Scientist: This site on a DUF6922 domain-containing protein from Nitrospirota mixes greasy side chains with charged ones and exposed backbone. How does a 63-residue minibinder cover the nonpolar parts while satisfying the polar ones?

The target sequence is: MSIIFKNQGAKRYAYLSALEGNAIRQRYIGNAEDPAVKKLLRLRDDSASVPDRLAYLFWDTSVRNIHIKKHARSIITRILELGDMDAVQWMQTVYPGTKIIEVLLTARNISDKCRNFWKIWYEVDNDA

The starting binder is: QLSKAFKEYKKEMKSVLKELKKFVKEQKKKNPEHADDQVTVKDLMYEFFFNKEIVDKFLEEYQ

The two are predicted to dock like this:
């Protein structure tokens, strides 16, 4: 899903766009200039950021420059390698297990010890 | 039972859910012409939290 904007003259309207089967479905959120819609979008943006308590994992950048969707592989890799249980729980809330396993099996910057530990945790076949 | 981190994530989902319910209720009143295509609370939860499985488990607990 994603939030998209449609212009109609001078006005902007927000929609939630999702793929349902083979068709795109769009559901109306509201007028982009409505204070309630602006508040919703700020709340969504706050939810899309890495929490400040996890900033210790991202010492090489500001966490406000990190987007959960855009930087998913980097975020997951660091949490798998260096994260505490709080970081792991946050990762498992934000990312589906299939995405975490995909990154685990394909990341080139994760140690063999770490990769083997998480393969056991996620019950991934060691022959693969 | 639950880790401190997991309890905090459940609190975050509860807080967001409360705001989304308020938002959808208000938008239904403002936009009756969109009765058939108005966004749902569940759709917004999926957008905010990305992980449908965890959202579904959370919503089952708090129905």
């Amino acid at each position: 899903m994603s939030i998209i904007f449609k212009n109609q003259g001078a006005k902007r309207y927000a929609y939630l766009s999702a793929l349902e089967g083979n068709a795109i479905r769009q559901r109306y959120i509201g007028n982009a200039e409505d204070p309630a819609v602006k508040k919703l979008l700020r709340l969504r943006d706050d939810s899309a950021s890495v929490p400040d308590r996890l900033a210790y994992l991202f010492w090489d950048t500001s966490v406000r420059n990190i987007h959960i969707k855009k930087h998913a592989r980097s975020i997951i890799t660091r949490i798998l390698e260096l994260g505490d249980m709080d970081a792991v729980q946050w990762m498992q809330t934000v990312y589906p297990g299939t995405k975490i396993i995909e990154v685990l099996l394909t990341a080139r910057n994760i140690s063999d010890k770490c990769r083997n530990f998480w393969k056991i945790w996620y019950e991934v076949d060691n022959d693969a | 039972q639950l880790s401190k981190a997991f309890k905090e994530y459940k609190k975050e989902m509860k807080s967001v859910l409360k705001e989304l319910k308020k938002f959808v209720k208000e938008q239904k009143k403002k936009n009756p012409e969109h009765a058939d295509d108005q966004v749902t609370v569940k759709d917004l939860m999926y957008e905010f939290f990305f992980n449908k499985e965890i959202v579904d488990k959370f919503l089952e607990e708090y129905q």

Colleague: In the starting model, its first helix lies along the target's helices, a loop pairs with a target strand, and its second helix and the following loop cover neighboring surface. All structures and binding outcomes here are computed, not measured.

Scientist: What happens to binding if we mutate the binder's leucine 20 to glutamate and asparagine 51 to valine?

Colleague: It likely drops sharply. Position 20, in the first helix, only grazes target Leu40 either way. Loop residue Asn51 hydrogen bonds to the backbone of target Gln92, Thr93 and Tyr95, whereas valine merely rests against Pro96. Losing those bonds is a plausible cause, though the mutations come together.

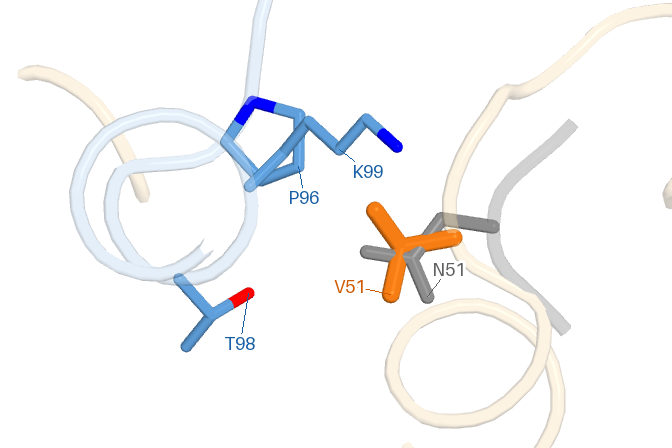
Asparagine 51 to valine near target Pro96, with the old binder laid onto the new pose, the old side chain gray, the new one orange and target residues blue. These views use one predicted model apiece and draw its polar contacts as dashes; a bond that most other predictions lack is treated as absent in the text.

Scientist: Which way does affinity shift with glutamine 38 to glutamate and phenylalanine 50 to tryptophan?

Colleague: Neither way, by prediction. In the strand-pairing loop, glutamate gives up Gln38's hydrogen bond to the target's Tyr28 backbone. Tryptophan keeps target Lys69 but trades Ala48 and Ile68 for Ala72 and Tyr95. We keep the starting sequence.

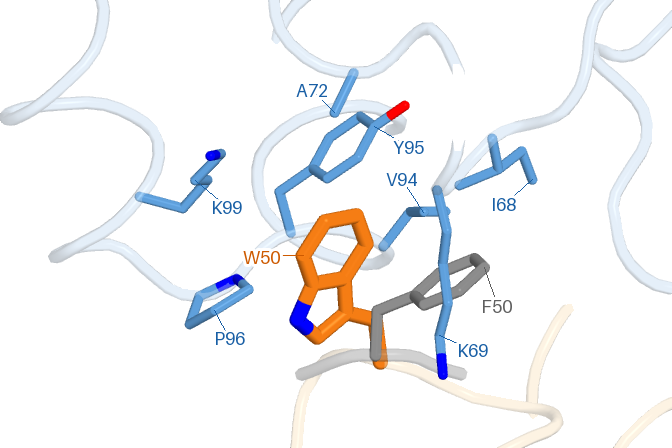
Phenylalanine 50 to tryptophan near target Lys69, Ala72 and Tyr95.

Scientist: Does glutamate 47 to aspartate give the target a stronger partner?

Colleague: Yes, a stronger one is predicted. This second-helix residue loses contact with target Ile3 but keeps its salt bridge to Arg44, while adding a salt bridge and a backbone hydrogen bond to Lys69. The shorter side chain seems to place its charge where both basic residues can share it. This becomes the parent sequence, on which the next variant is built.

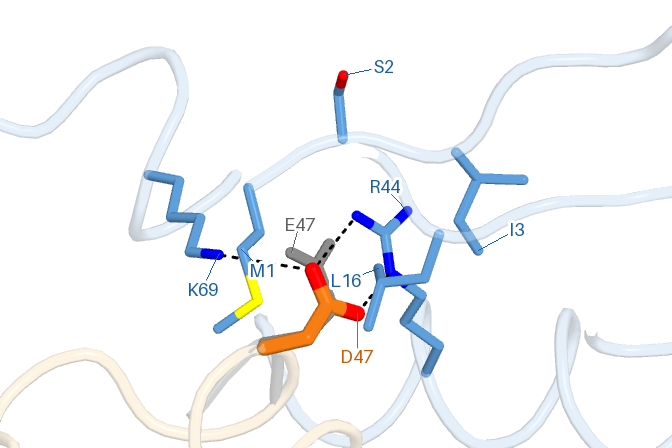
Glutamate 47 to aspartate near target Arg44 and Lys69.

Scientist: If we change glutamate 26 to aspartate and asparagine 51 to leucine, do we lose affinity?

Colleague: Yes, predicted affinity falls steeply. Glu26, in the first helix, only brushes target Ala36, so aspartate has little contact to lose. Leu51 retains target Pro96 but forfeits the hydrogen bonds to the Thr93 and Tyr95 backbone, making it the likelier cause.

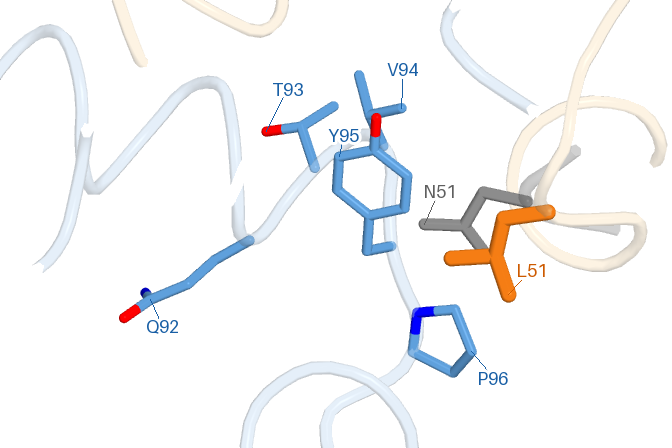
Asparagine 51 to leucine near target Thr93, Tyr95 and Pro96.

Scientist: Does lysine 10 to leucine make a better binder?

Colleague: No, it looks no different in the prediction. Neither side chain at this first-helix position holds a contact with the target, so the added greasy surface has nothing there to cover.

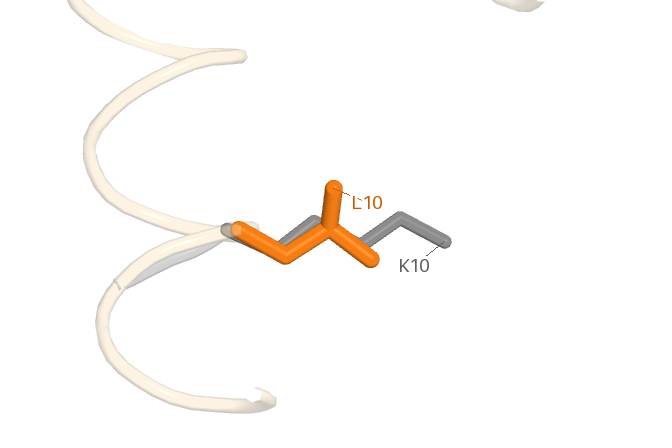
Lysine 10 to leucine, with no target residue close enough to draw.

Scientist: What happens to binding with asparagine 51 to leucine alone?

Colleague: It likely goes far down, so this mutation suffices for a large loss. Again only the contact with target Pro96 survives. An amide can donate hydrogen bonds to exposed backbone carbonyls, while leucine and valine side chains cannot, which probably explains all the losses involving this position.

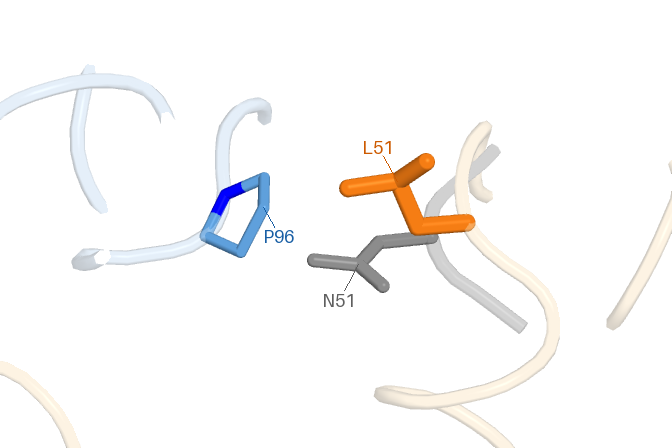
Asparagine 51 to leucine beside target Pro96, with the old binder laid onto the new pose.

Scientist: Predict the direction for tyrosine 9 to isoleucine with phenylalanine 48 to tyrosine.

Colleague: Downward; affinity likely drops. In the first helix, isoleucine keeps target Val94 but loses Thr93. In the second, Tyr48 keeps target Leu43 and Arg44 but exchanges Leu40 for Ser47. Its hydroxyl may suit that greasy patch poorly, though either mutation could be responsible.

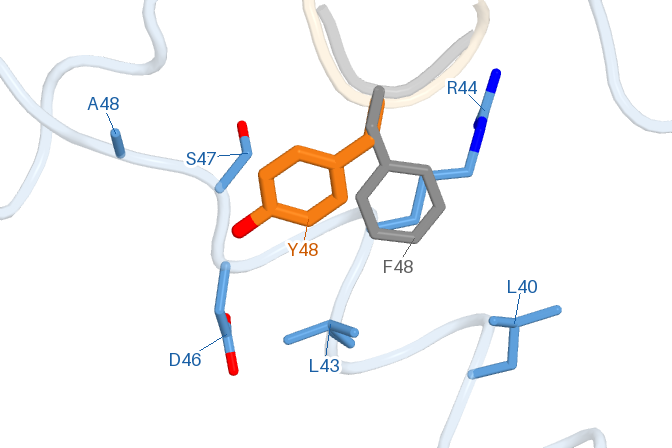
Phenylalanine 48 to tyrosine near target Leu40, Leu43, Arg44 and Ser47.

Scientist: Would aspartate 47 to phenylalanine make a stronger partner than the parent sequence?

Colleague: No, a weaker one is expected. The ring touches target Met1, Ile3, Leu16 and Arg44, but the salt bridges to Arg44 and Lys69 disappear. Extra nonpolar contact apparently cannot replace a negative charge between those basic residues.

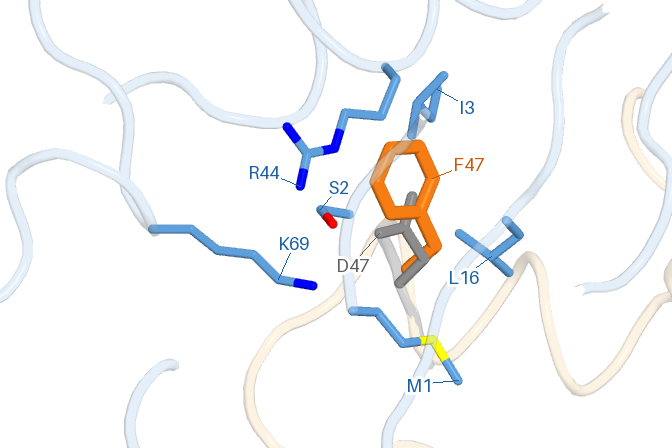
Aspartate 47 to phenylalanine near target Ile3, Leu16, Arg44 and Lys69.

Scientist: Do we lose affinity with phenylalanine 48 to leucine?

Colleague: Yes, computed affinity falls. Phenylalanine spans target Leu40, Leu43 and Arg44, while leucine reaches only Arg44. Being hydrophobic seems insufficient here without the ring's breadth.

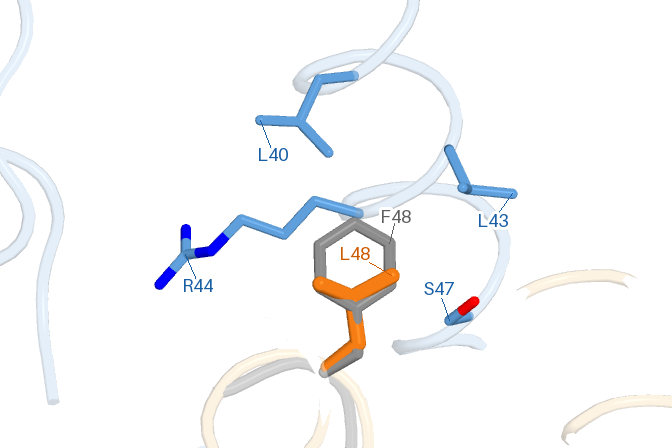
Phenylalanine 48 to leucine near target Leu40, Leu43 and Arg44.

Scientist: Does phenylalanine 50 to proline make this a better binder?

Colleague: Yes, the prediction says it does. The contact shifts from target Lys69 and Tyr95 to Ile68 and Lys69, which hardly explains the gain. Proline restricts the backbone and may steady the loop just ahead of the binder's Asn51. It joins Asp47 in the parent sequence.

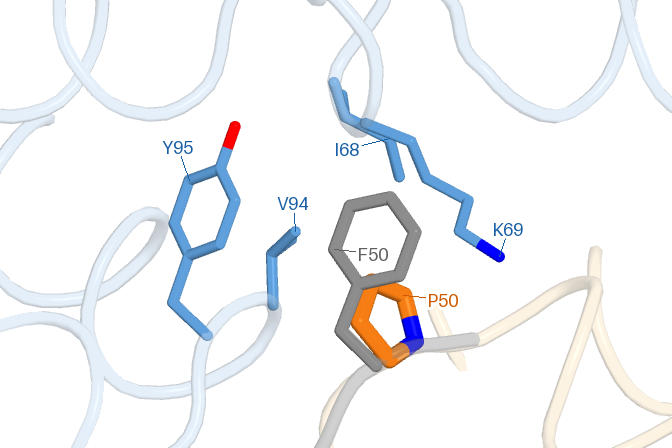
Phenylalanine 50 to proline near target Ile68, Lys69 and Tyr95.

Scientist: What happens to binding with valine 39 to tyrosine and phenylalanine 48 to aspartate?

Colleague: It likely falls a long way. Tyr39 still touches target Leu16, Arg27 and Ile29, but the loop's hydrogen bonds to the Tyr28 backbone vanish, including those from binder Asp37 and Gln38. Asp48 keeps target Arg44 while abandoning Leu40, Leu43 and Ser47. Both regions suffer, so neither mutation can be singled out.

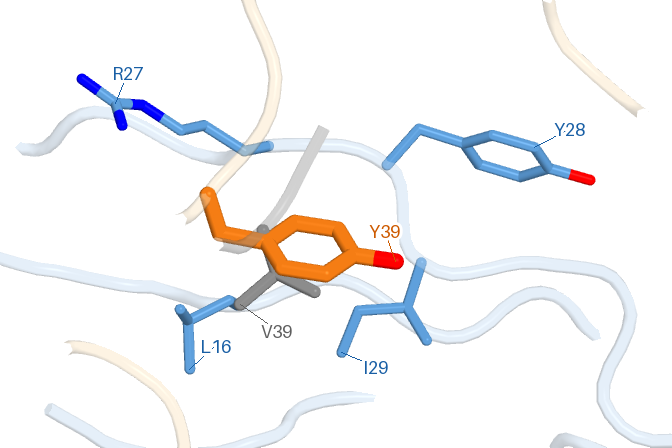
Valine 39 to tyrosine near target Leu16, Arg27, Tyr28 and Ile29.

Scientist: Where does affinity go with glutamate 12 to leucine and valine 41 to proline?

Colleague: Upward, according to the model. In the first helix, Leu12 settles against target Ser47, which glutamate only skims. Position 41 makes no lasting target contact either way, but proline often suits the start of a helix, here the second. Binder Phe49 also gains contact with target Ser47, and Pro50 with Val94. Either mutation may contribute, and both enter the parent sequence.

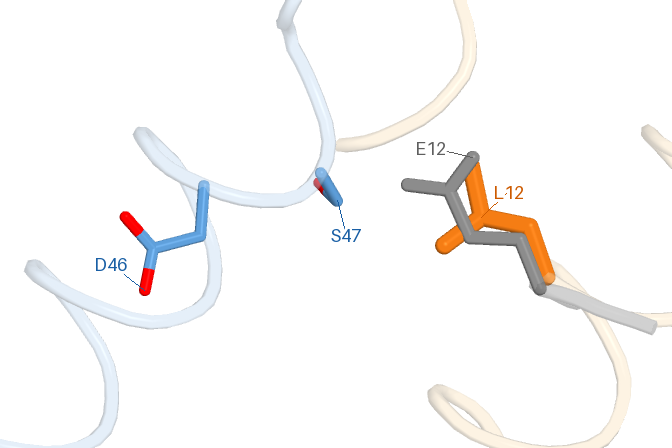
Glutamate 12 to leucine near target Asp46 and Ser47.

Scientist: Does the target get a stronger partner from isoleucine 54 to asparagine?

Colleague: No, likely an equivalent one. This third-helix position swaps nonpolar contact with target Thr93 for a hydrogen bond to its backbone, and binder Pro50 slips off target Val94. Gains and losses may cancel, and Ile54 stays.

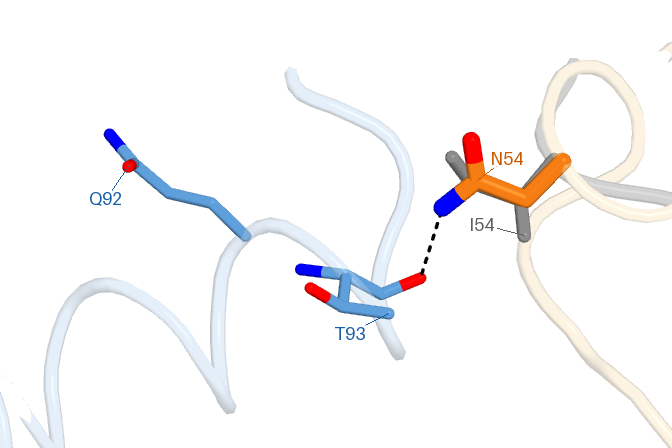
Isoleucine 54 to asparagine near target Gln92 and Thr93.

Scientist: If we mutate aspartate 36 to serine, do we lose affinity?

Colleague: No, predicted affinity holds. Neither residue at this loop position engages the target steadily, so the charge seems dispensable. The parent sequence is unchanged.

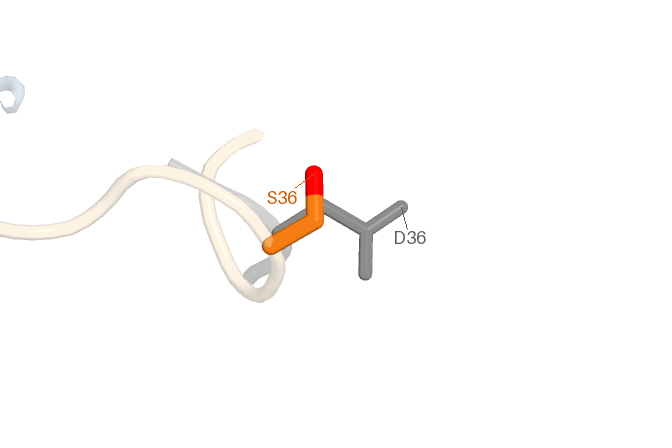
Aspartate 36 to serine, with no target residue close enough to draw.

Scientist: Do phenylalanine 49 to alanine and isoleucine 54 to valine make a better binder?

Colleague: No, a worse one is predicted. Loop residue Ala49 loses target Ser47, and Val54 scarcely reaches target Thr93. Binder Asp47 also loses its salt bridge to Lys69, and Asn51 its hydrogen bonds to Val94 and Tyr95. One or both larger side chains may help hold these polar neighbors in place.

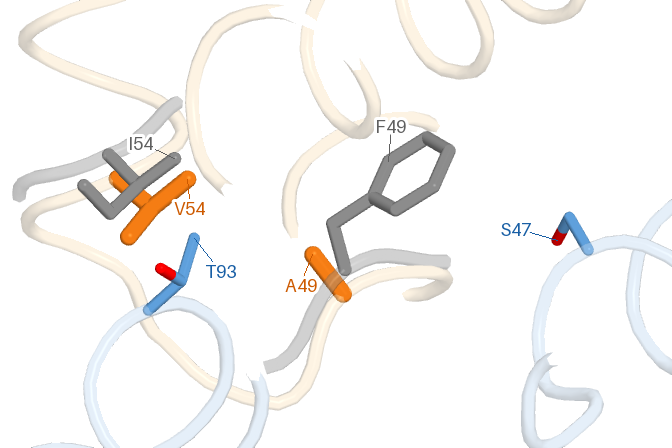
Isoleucine 54 to valine and phenylalanine 49 to alanine near target Thr93 and Ser47.

Scientist: What happens to binding with alanine 5 to serine and aspartate 43 to glutamate?

Colleague: It likely stays put. Near the start of the first helix, serine rests on target Gln89 as alanine does. In the second helix, the longer glutamate forms a salt bridge with target Arg27, which aspartate only grazes. Water competes for surface charges, perhaps limiting the benefit. Neither mutation is kept.

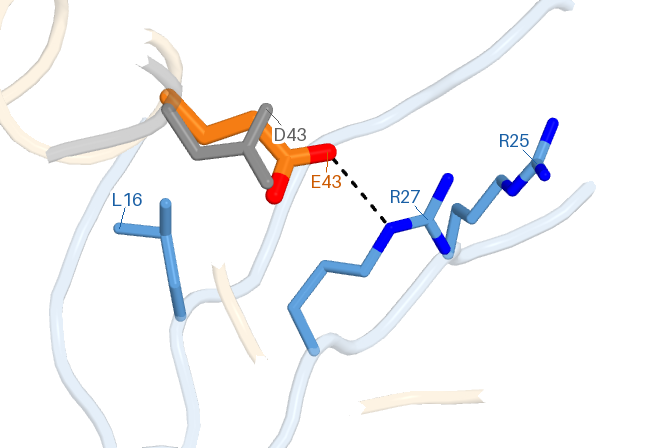
Aspartate 43 to glutamate near target Leu16, Arg25 and Arg27.

Scientist: Which way do glutamate 8 to aspartate and asparagine 31 to glutamine shift affinity?

Colleague: Neither way; it is likely unchanged. In the first helix, the shorter Asp8 loses the salt bridge to target Arg53. In the loop, Gln31 stays against target Tyr28 and adds a hydrogen bond to it. These effects may offset each other or both be small, and the parent sequence stands.

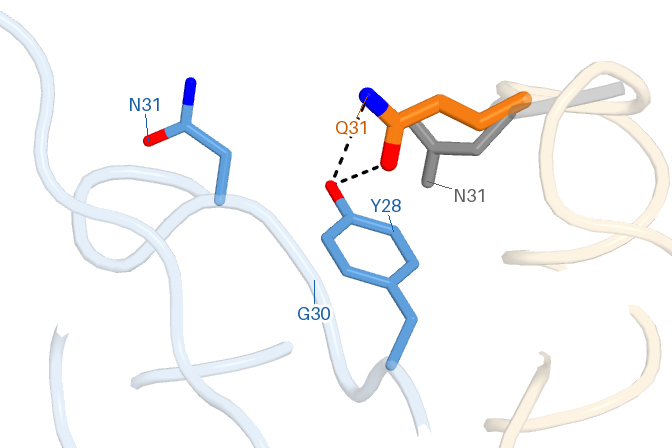
Asparagine 31 to glutamine near target Tyr28, Gly30 and Asn31.

Scientist: Which design comes out best overall?

Colleague: The one carrying glutamate 47 to aspartate, phenylalanine 50 to proline, glutamate 12 to leucine and valine 41 to proline. It is predicted to bind far better than the start, with a confidently modelled interface.

Its sequence is: QLSKAFKEYKKLMKSVLKELKKFVKEQKKKNPEHADDQVTPKDLMYDFFPNKEIVDKFLEEYQ

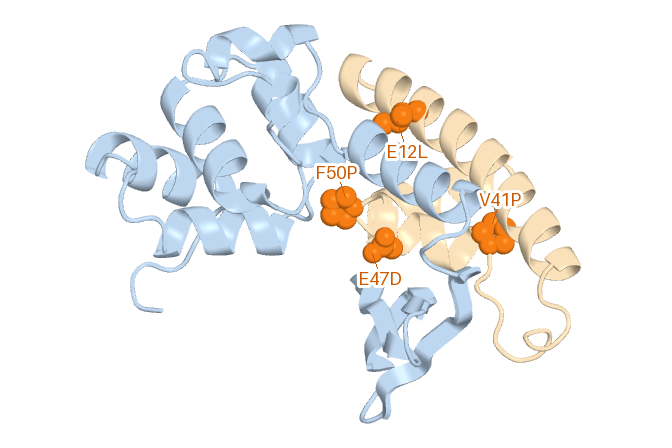
The final complex, with the target pale blue, the binder pale orange and side chains that differ from the start as orange spheres.

Scientist: So what does this target want from a binder?

Colleague: The predictions favor asparagine at binder position 51, hydrogen bonding to the target's backbone around Thr93 and Tyr95, with proline just before it. They favor a short acid at 47 between target Arg44 and Lys69, and phenylalanine at 48 across Leu40 and Leu43.

On evidence from paired mutations, they also favor leucine at 12 with proline at 41, and retaining Tyr9, Phe49 and Val39, whose backbone pairs with target Tyr28. Binder Phe23 covers target Ile29, Ala36, Val37 and Leu40 in both the starting and final models, though no variant tests it.

The changes to avoid are aliphatic side chains at 51, loss of the charge at 47, a smaller side chain at 48, and shrinking 49 and 54 together. Mutations at 10 and 36, away from the target, make little predicted difference.